Our target was a helicase from Micrococcales. The site of interest was a patch of beta strands and neighbouring loops, where aromatic side chains lay among charged ones.

Here is the target sequence: MEDTGNGDSLSLRVGGLSREELLSALDSADVLRNAHAEVLFENAAFDDRTGQDVVIVERTVADLGLSGGAVLSEIFSAALKQGLLLCPPDMGPYLRLALQTQTAALDSLMSSGRAPRGAVTVASLPLSDDDEYPKGFYLRVVDGRLWLRGYRCDDQHVWSPEDRFAFRLPDSTGGNGDVVGRDSTTPGVEKP

And here is the 63-residue minibinder we started from: MSPAEYASRFRRLRDSGDWKALYYFLRDVARQGLFDVILSMGVTREELAFAFDDAIFNPNQRQ

Structure prediction before any mutation:
């Protein structure tokens, strides 16, 4: 993977580790977690060890054309209409590890009372309809310390135009698009 | 308001769970550039950051 710099797309491998291996990797990288993140790690989604290569981009709510803010379903709908994809449910930890060398641009509290700079919400479908269950992960850096956090809110929570989300780009599969990216969604045939 | 009063008010609002009041307090502190005042009274940056997050996510308000 080539270091593409900040602000563009990011290529990374998601999956492939057991829950225990993934938690150990986070601990070794000195990544802190809140209680909501611990609840998310208990989900069966972390029993799947299938690895895949993904490309991630970041968009603010305003970037998606939602300059007045929007609820989560509107944000995801707008992203999908623009050709972006949602992240798999296990993306947060892998993305946190891929970003562990990033430094906070400024102390997150210096962002004029808006969503802190460097905070990124992972755009994955909530694993539960229960508003008491965390809807997904978000990433923070505070005082140079890396955090993988879960967030919990109801469906009426209005995200600000400055809030940043990580989305997946469509796969650009190599010729052997076996299980994941080649023929699973397209009617095409193998082509020379 | 004194530095001590800002810190006391922050802690009181955080501990009360009045997320709406905490949000507006923190926003006003941010707009006035007064984070350093609260930090000087022993509140950590993590305490402020995560109180802000909690207030943002848990307003329980449909205005």
């Amino acid at each position: 993977m080539e270091d593409t710099g900040n602000g563009d797309s990011l290529s990374l491998r998601v999956g492939g580790l057991s829950r225990e291996e993934l938690l150990s990797a986070l601990d070794s990288a000195d990544v802190l977690r809140n209680a909501h993140a611990e609840v998310l790690f208990e989900n069966a989604a972390f029993d799947d060890r299938t690895g895949q290569d993904v490309v991630i981009v970041e968009r603010t709510v305003a970037d998606l054309g939602l300059s007045g803010g929007a609820v989560l379903s509107e944000i995801f709908s707008a992203a999908l209409k623009q050709g972006l994809l949602l992240c798999p449910p296990d993306m947060g930890p892998y993305l946190r590890l891929a970003l562990q060398t990033q430094t906070a641009a400024l102390d997150s509290l210096m962002s004029s009372g808006r969503a802190p700079r460097g905070a990124v919400t992972v755009a994955s479908l909530p694993l539960s309809d229960d508003d008491e269950y965390p809807k997904g992960f978000y990433l923070r850096v505070v005082d140079g310390r890396l955090w993988l956090r879960g967030y919990r809110c109801d469906d009426q929570h209005v995200w600000s135009p400055e809030d940043r989300f990580a989305f997946r780009l469509p796969d650009s599969t190599g010729g052997n698009g076996d299980v994941v990216g080649r023929d699973s969604t397209t009617p095409g045939v193998e082509k020379p | 308001m004194s530095p001590a009063e800002y810190a006391s008010r922050f802690r009181r609002l955080r501990d009360s769970g009045d997320w709406k009041a905490l949000y507006y307090f923190l926003r006003d502190v941010a707009r006035q550039g007064l984070f350093d005042v609260i930090l000087s009274m022993g509140v950590t940056r993590e305490e402020l950051a995560f109180a802000f997050d909690d207030a943002i996510f848990n307003p329980n308000q449909r205005q």

Every structure and binding effect I describe was computed, and none was measured.

The binder engaged mainly through its fourth helix, which met strand residues such as the target's Y138, V142 and W147. A script chose the mutations, and each mutant was built on, and compared with, the best design so far, which I'll call the reference.

## Mutant 1

Had the binder taken on I56V+F57H, the predicted result would have been a large loss of binding. In the reference, the binder's I56 made a backbone hydrogen bond to target H157, while F57 nestled among the target's Y138, Y151, C153, H157 and W159. A smaller, more polar histidine probably suited that aromatic pocket poorly, though the mutant could not be placed reliably. The starting design stayed.

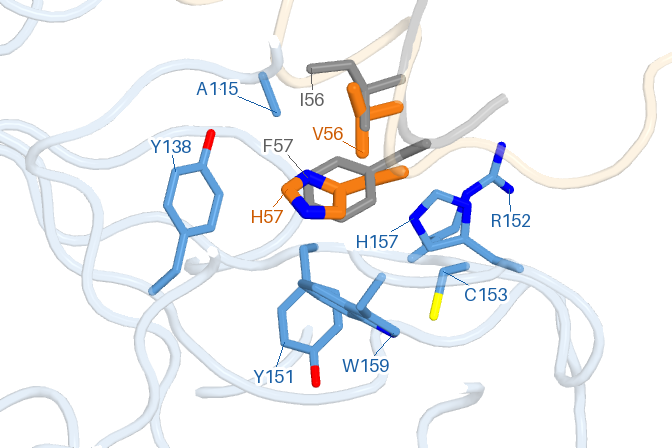
F57H and I56V are shown near target Y138, Y151, H157 and W159, with old side chains gray, new ones orange and target residues blue. Each close-up shows one of several predicted models, with close polar atoms joined by dashes; a bond that most other predictions lack is treated as absent in the text.

## Mutant 2

When F50A+D53Y was applied, predicted binding went down. The binder's F50 had rested against target V142, W147 and R149, and its D53 had hydrogen-bonded to target Y138 and formed a salt bridge with R140. Losing either the ring or the charge could explain the drop. The new contacts were uncertain, and neither mutation was kept.

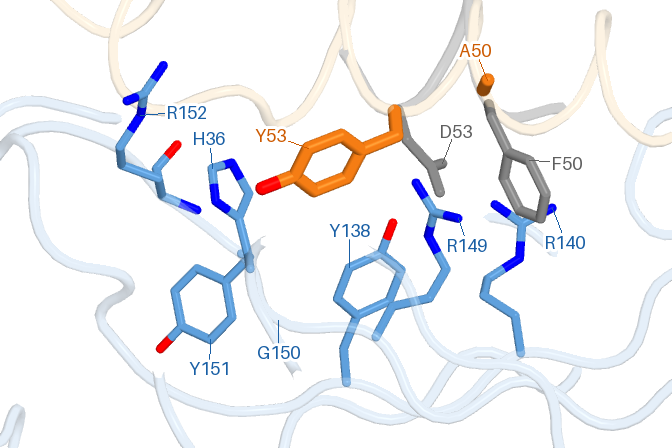
D53Y and F50A are overlaid on the reference pose, near target Y138, R140 and R149.

## Mutant 3

F50Q+F52H versus the reference came out much weaker in predicted binding. Glutamine put a polar amide where the binder's F50 had covered target V142 and W147, and histidine replaced a ring lying against target G113. I suspect lost hydrophobic packing, but no dependable pose emerged to check that. We left both behind.

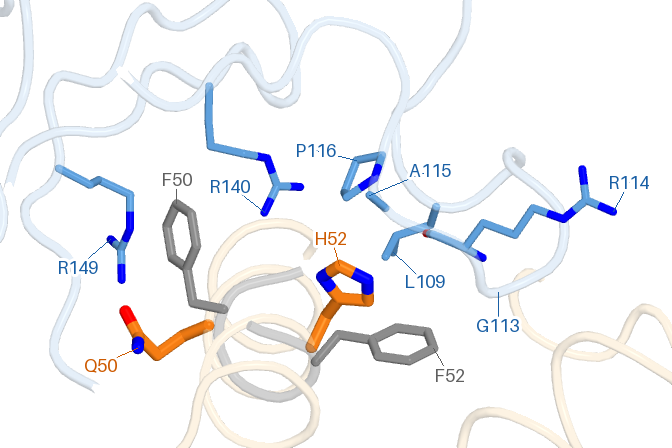
F50Q and F52H are laid onto the reference pose, beside target G113, P116, R140 and R149.

## Mutant 4

As a result of L48K+N58H, predicted affinity decreased. The binder's L48 had only grazed target L109, and its N58 had only brushed target R152. Such light contacts don't explain the loss, and the mutant's position was unresolved. The reference stood.

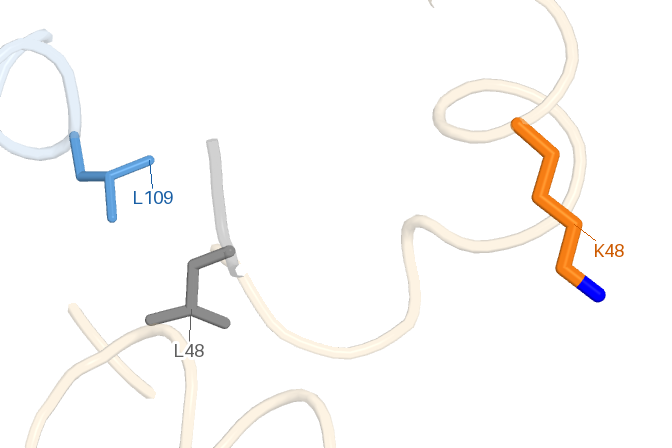
L48K is superimposed on the reference pose, next to target L109.

## Mutant 5

Judged against the reference, the F50M+I56Q mutant's modelled hold was far looser. Methionine is hydrophobic, but perhaps could not replace a flat ring against target V142, W147 and R149. Binder position 56 had bonded to target H157 through backbone, which glutamine could in principle preserve. With no trustworthy pose, that remained conjecture, and both mutations were dropped.

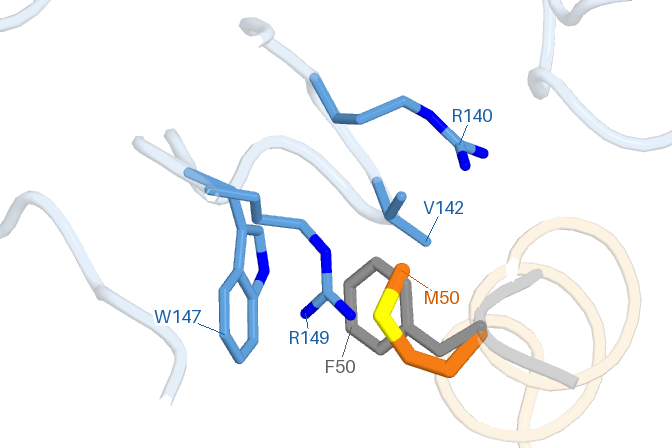
F50M is placed on the reference pose, among target R140, V142, W147 and R149.

## Mutant 6

Between A30E+F50Q and the reference, the predicted advantage went to the reference, by a wide margin. A30, in the binder's second helix, had just reached target S112 and G113. Glutamate added bulk and charge there, while glutamine again removed the ring facing target W147. Either might explain why this mutant found no convincing placement, and neither was retained.

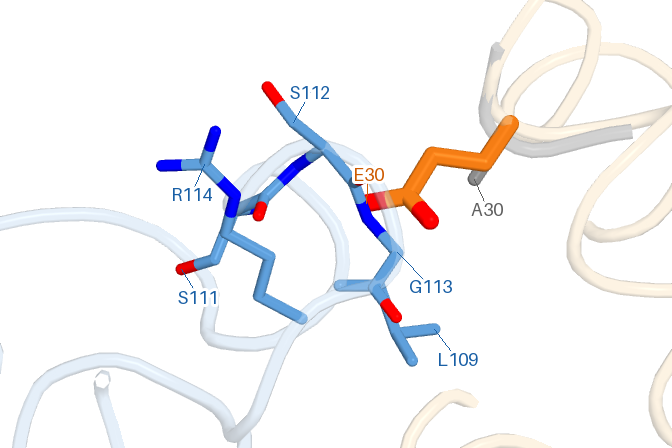
A30E is overlaid on the reference pose, near target S112, G113 and R114.

## Mutant 7

Had the binder adopted F50M+F57L, the expected result would have been a severe loss of binding. Both replacements were hydrophobic, yet no reliable complex emerged. My inference is that the target surfaces around W147 and Y151, where those phenylalanines had sat, needed ring shape at one or both positions. We kept the phenylalanines.

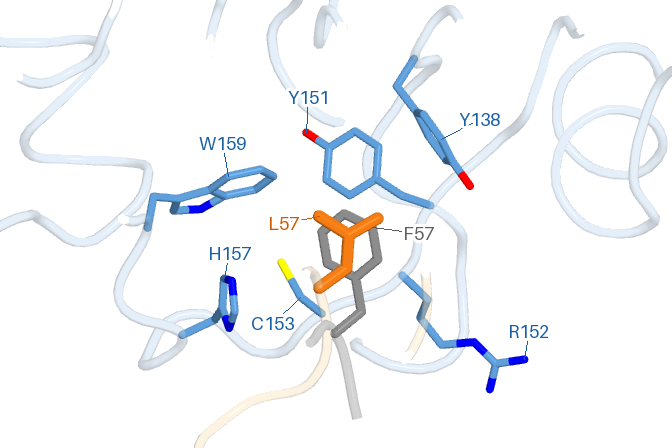
F57L is shown among target Y138, Y151, C153, H157 and W159.

## Mutant 8

With F35Y+F57Y applied, computed binding went down. F35, in the binder's third helix, had leaned on target L109, and F57 had occupied the target's aromatic pocket. Each ring gained just a hydroxyl, which can be costly to bury without a partner. The pose was too uncertain to say whether that happened, and the reference was unchanged.

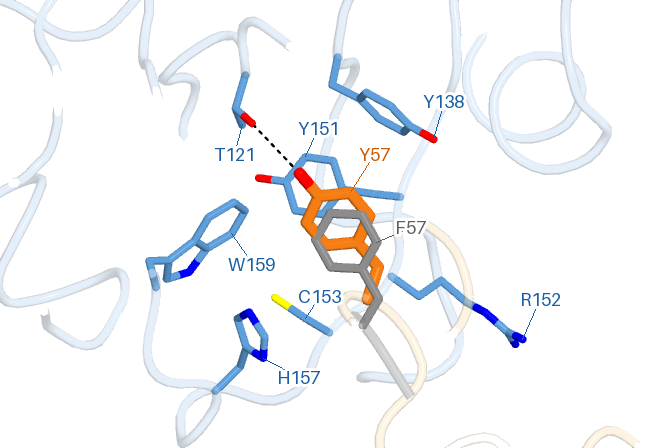
F57Y is shown with target T121, Y138, Y151, H157 and W159.

## Mutant 9

F50Y+D53M, set against the reference, was predicted to be far weaker. Tyrosine kept a ring for target V142 and W147, but methionine could not reproduce the aspartate's salt bridge to target R140 and was a poor hydrogen-bond partner for Y138. The added hydroxyl may have hurt too. This mutant had no well-defined pose and was discarded.

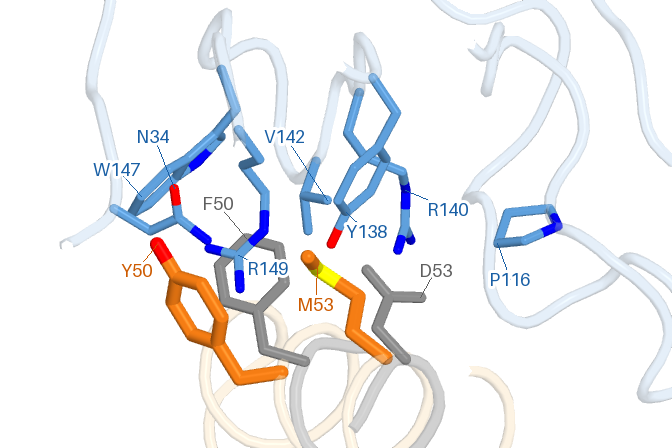
D53M and F50Y are laid onto the reference pose, near target Y138, R140, V142 and W147.

## Mutant 10

As a result of R45Y+F50A, modelled affinity fell. The binder gave up the arginine that had paired with target D143, along with the ring against target V142, W147 and R149. Both losses plausibly mattered, although the new arrangement could not be established. Neither mutation went forward.

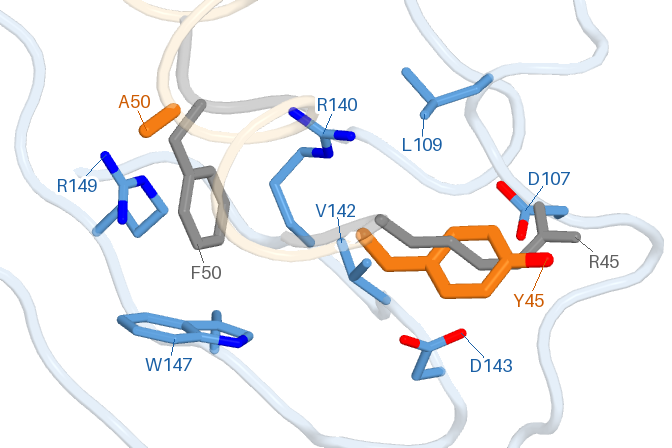
R45Y and F50A are superimposed on the reference pose, beside target V142, D143, W147 and R149.

## Mutant 11

Compared with the reference, the A49G+D53P mutant's predicted grip was much looser. Glycine removed the methyl group touching target V142, and proline removed the carboxylate serving target Y138 and R140. Both also tend to destabilize helices, so the binding helix itself may have suffered. No credible pose emerged, and we kept the reference.

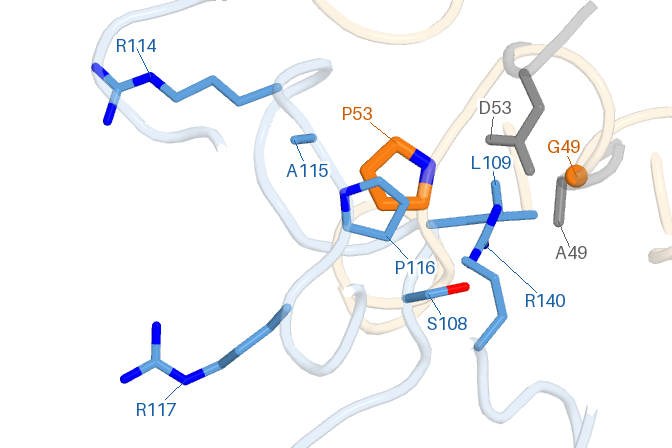
D53P and A49G are placed on the reference pose, near target L109, P116 and R140.

## Mutant 12

For D53L+I56P versus the reference, the computed advantage lay heavily with the reference. Leucine resembles aspartate in shape but offered target R140 no charge, and proline may have distorted the backbone that had bonded to target H157. The mutant's own contacts were unclear, and it was set aside.

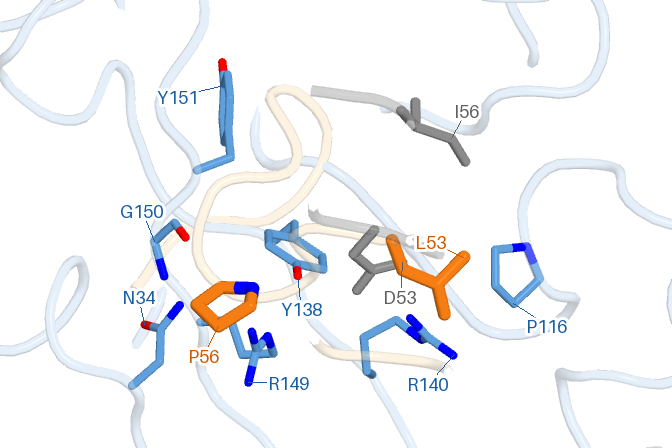
D53L and I56P are overlaid on the reference pose, with target Y138, R140 and Y151.

## Mutant 13

Had the binder taken on R45E+E46L, the predicted result would have been a loss of binding. Its R45 had paired with target D143, while its E46 had paired with target R145 and hydrogen-bonded to W147. Reversing one charge and erasing the other probably spoiled that complementary pattern, though the new pose was unreliable. The starting design remained our reference.

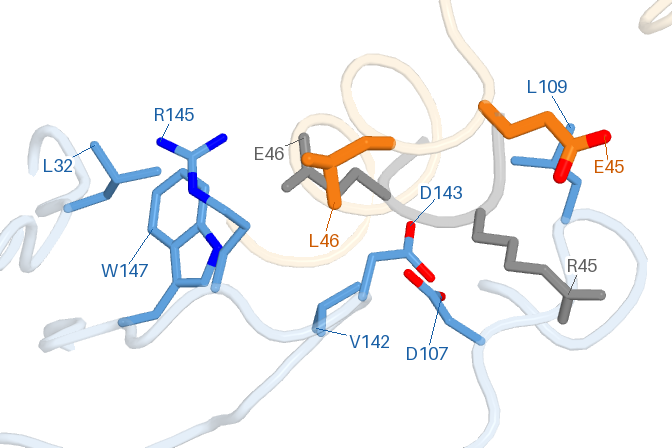
E46L and R45E are shown near target V142, D143, R145 and W147.

## Mutant 14

When F52N+Q61M was applied, predicted binding went up. The binder's F52 had lain against target G113, whereas N52 only skimmed target P116. Position 61, in the binder's tail, made no steady contact before or after. Elsewhere, binder F50 gained packing against target R140, and binder P59 and R62 reached target D154, the latter through a salt bridge, while binder A49 left target V142. The benefit may therefore have been indirect, and I can't assign it to either mutation. This became the reference.

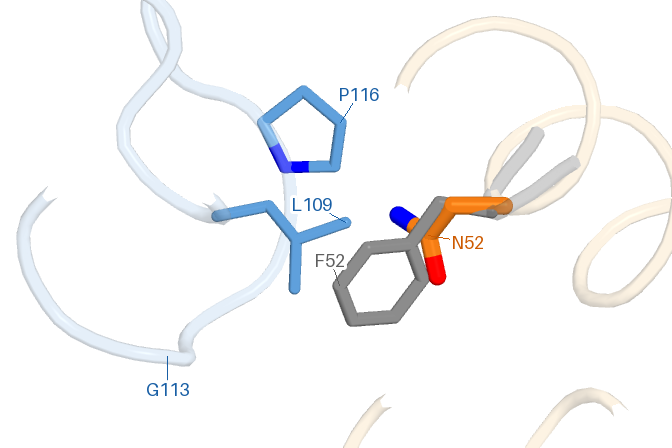
F52N is shown beside target L109, G113 and P116.

## Mutant 15

I56Y+P59R versus that reference came out stronger in predicted binding. Where isoleucine had offered a backbone hydrogen bond, the binder's Y56 lay against target R114, A115, H157 and D163, and hydrogen-bonded to S160 and D163. A ring tipped with a hydroxyl plausibly suited those polar loops. Binder position 59 traded packing against target D154 for glancing contact with H157 and V158.

The pose also shifted, so tyrosine can't take sole credit. Binder Y23 met target G113, binder D53 met target P116, and binder N58 hydrogen-bonded to target R152. Meanwhile, binder F57 lost target C153, and binder R62 lost target D154 and Q156. Both mutations were carried forward.

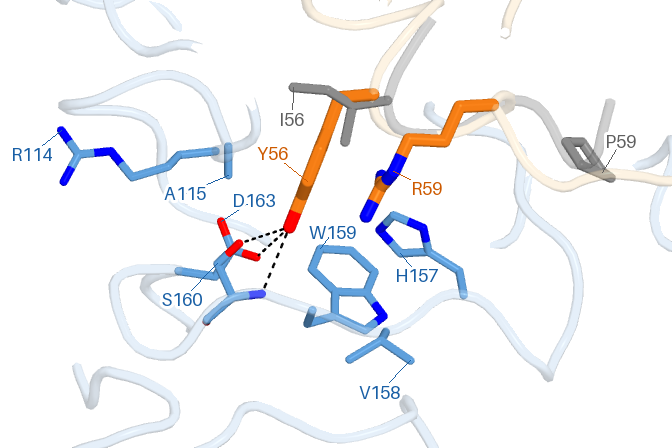
I56Y and P59R are shown with target R114, A115, H157, V158, S160 and D163.

## Mutant 16

As a result of A30D+N58Q, predicted affinity increased. The binder's A30 had lightly touched target M110, and D30 made no lasting contact. Binder Q58 kept the hydrogen bond to target R152 and added packing against it, perhaps through its longer reach. Binder D54 also gained a salt bridge with target R149. The mutations weren't tested separately, and both were kept.

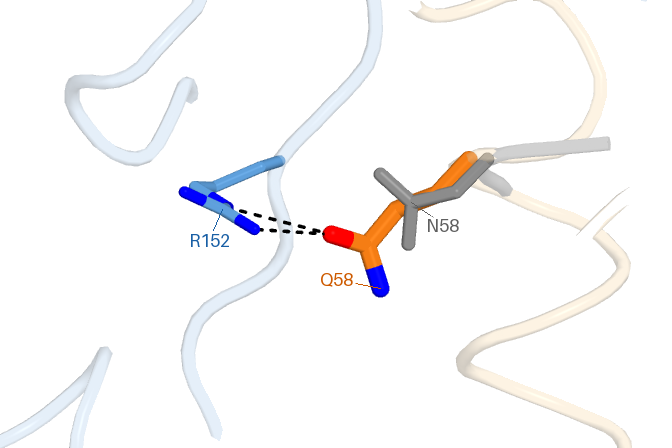
N58Q is shown next to target R152.

## The design and its lessons

The best design carried A30D+F52N+I56Y+N58Q+P59R+Q61M and was predicted to bind far better than the start.

Here is its sequence: MSPAEYASRFRRLRDSGDWKALYYFLRDVDRQGLFDVILSMGVTREELAFANDDAYFQRNMRQ

Its interface was modelled with confidence. In that complex, binder A49 again touched target V142, binder R59 hydrogen-bonded to target H157, and binder M61 settled against target D131, E132, R152, C153 and D154.

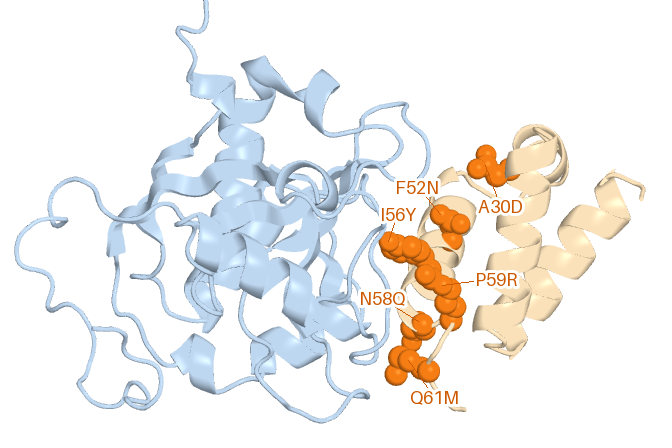
The whole final complex is shown with the target pale blue, the binder pale orange and side chains that differ from the start as orange spheres.

So what did this target want? The predictions favored an intact helix presenting phenylalanine at binder position 50, against target V142, W147 and R149, and at 57, among target Y138, Y151, H157 and W159. They favored matched charges around those rings, with binder R45, E46, D53 and D54 facing target D143, R145, R140 and R149, respectively. At the helix end, the preferred designs combined packing with hydrogen bonding, through binder Y56 toward target S160 and D163, and binder Q58 toward target R152.

Because mutations came in pairs, the lessons for single positions are inferences. Still, every mutant that replaced binder F50, F57 or D53 lost predicted binding, even with conservative substitutions. The predictions favored keeping those residues, preserving the charges at 45 and 46, and avoiding proline or glycine in the binding helix.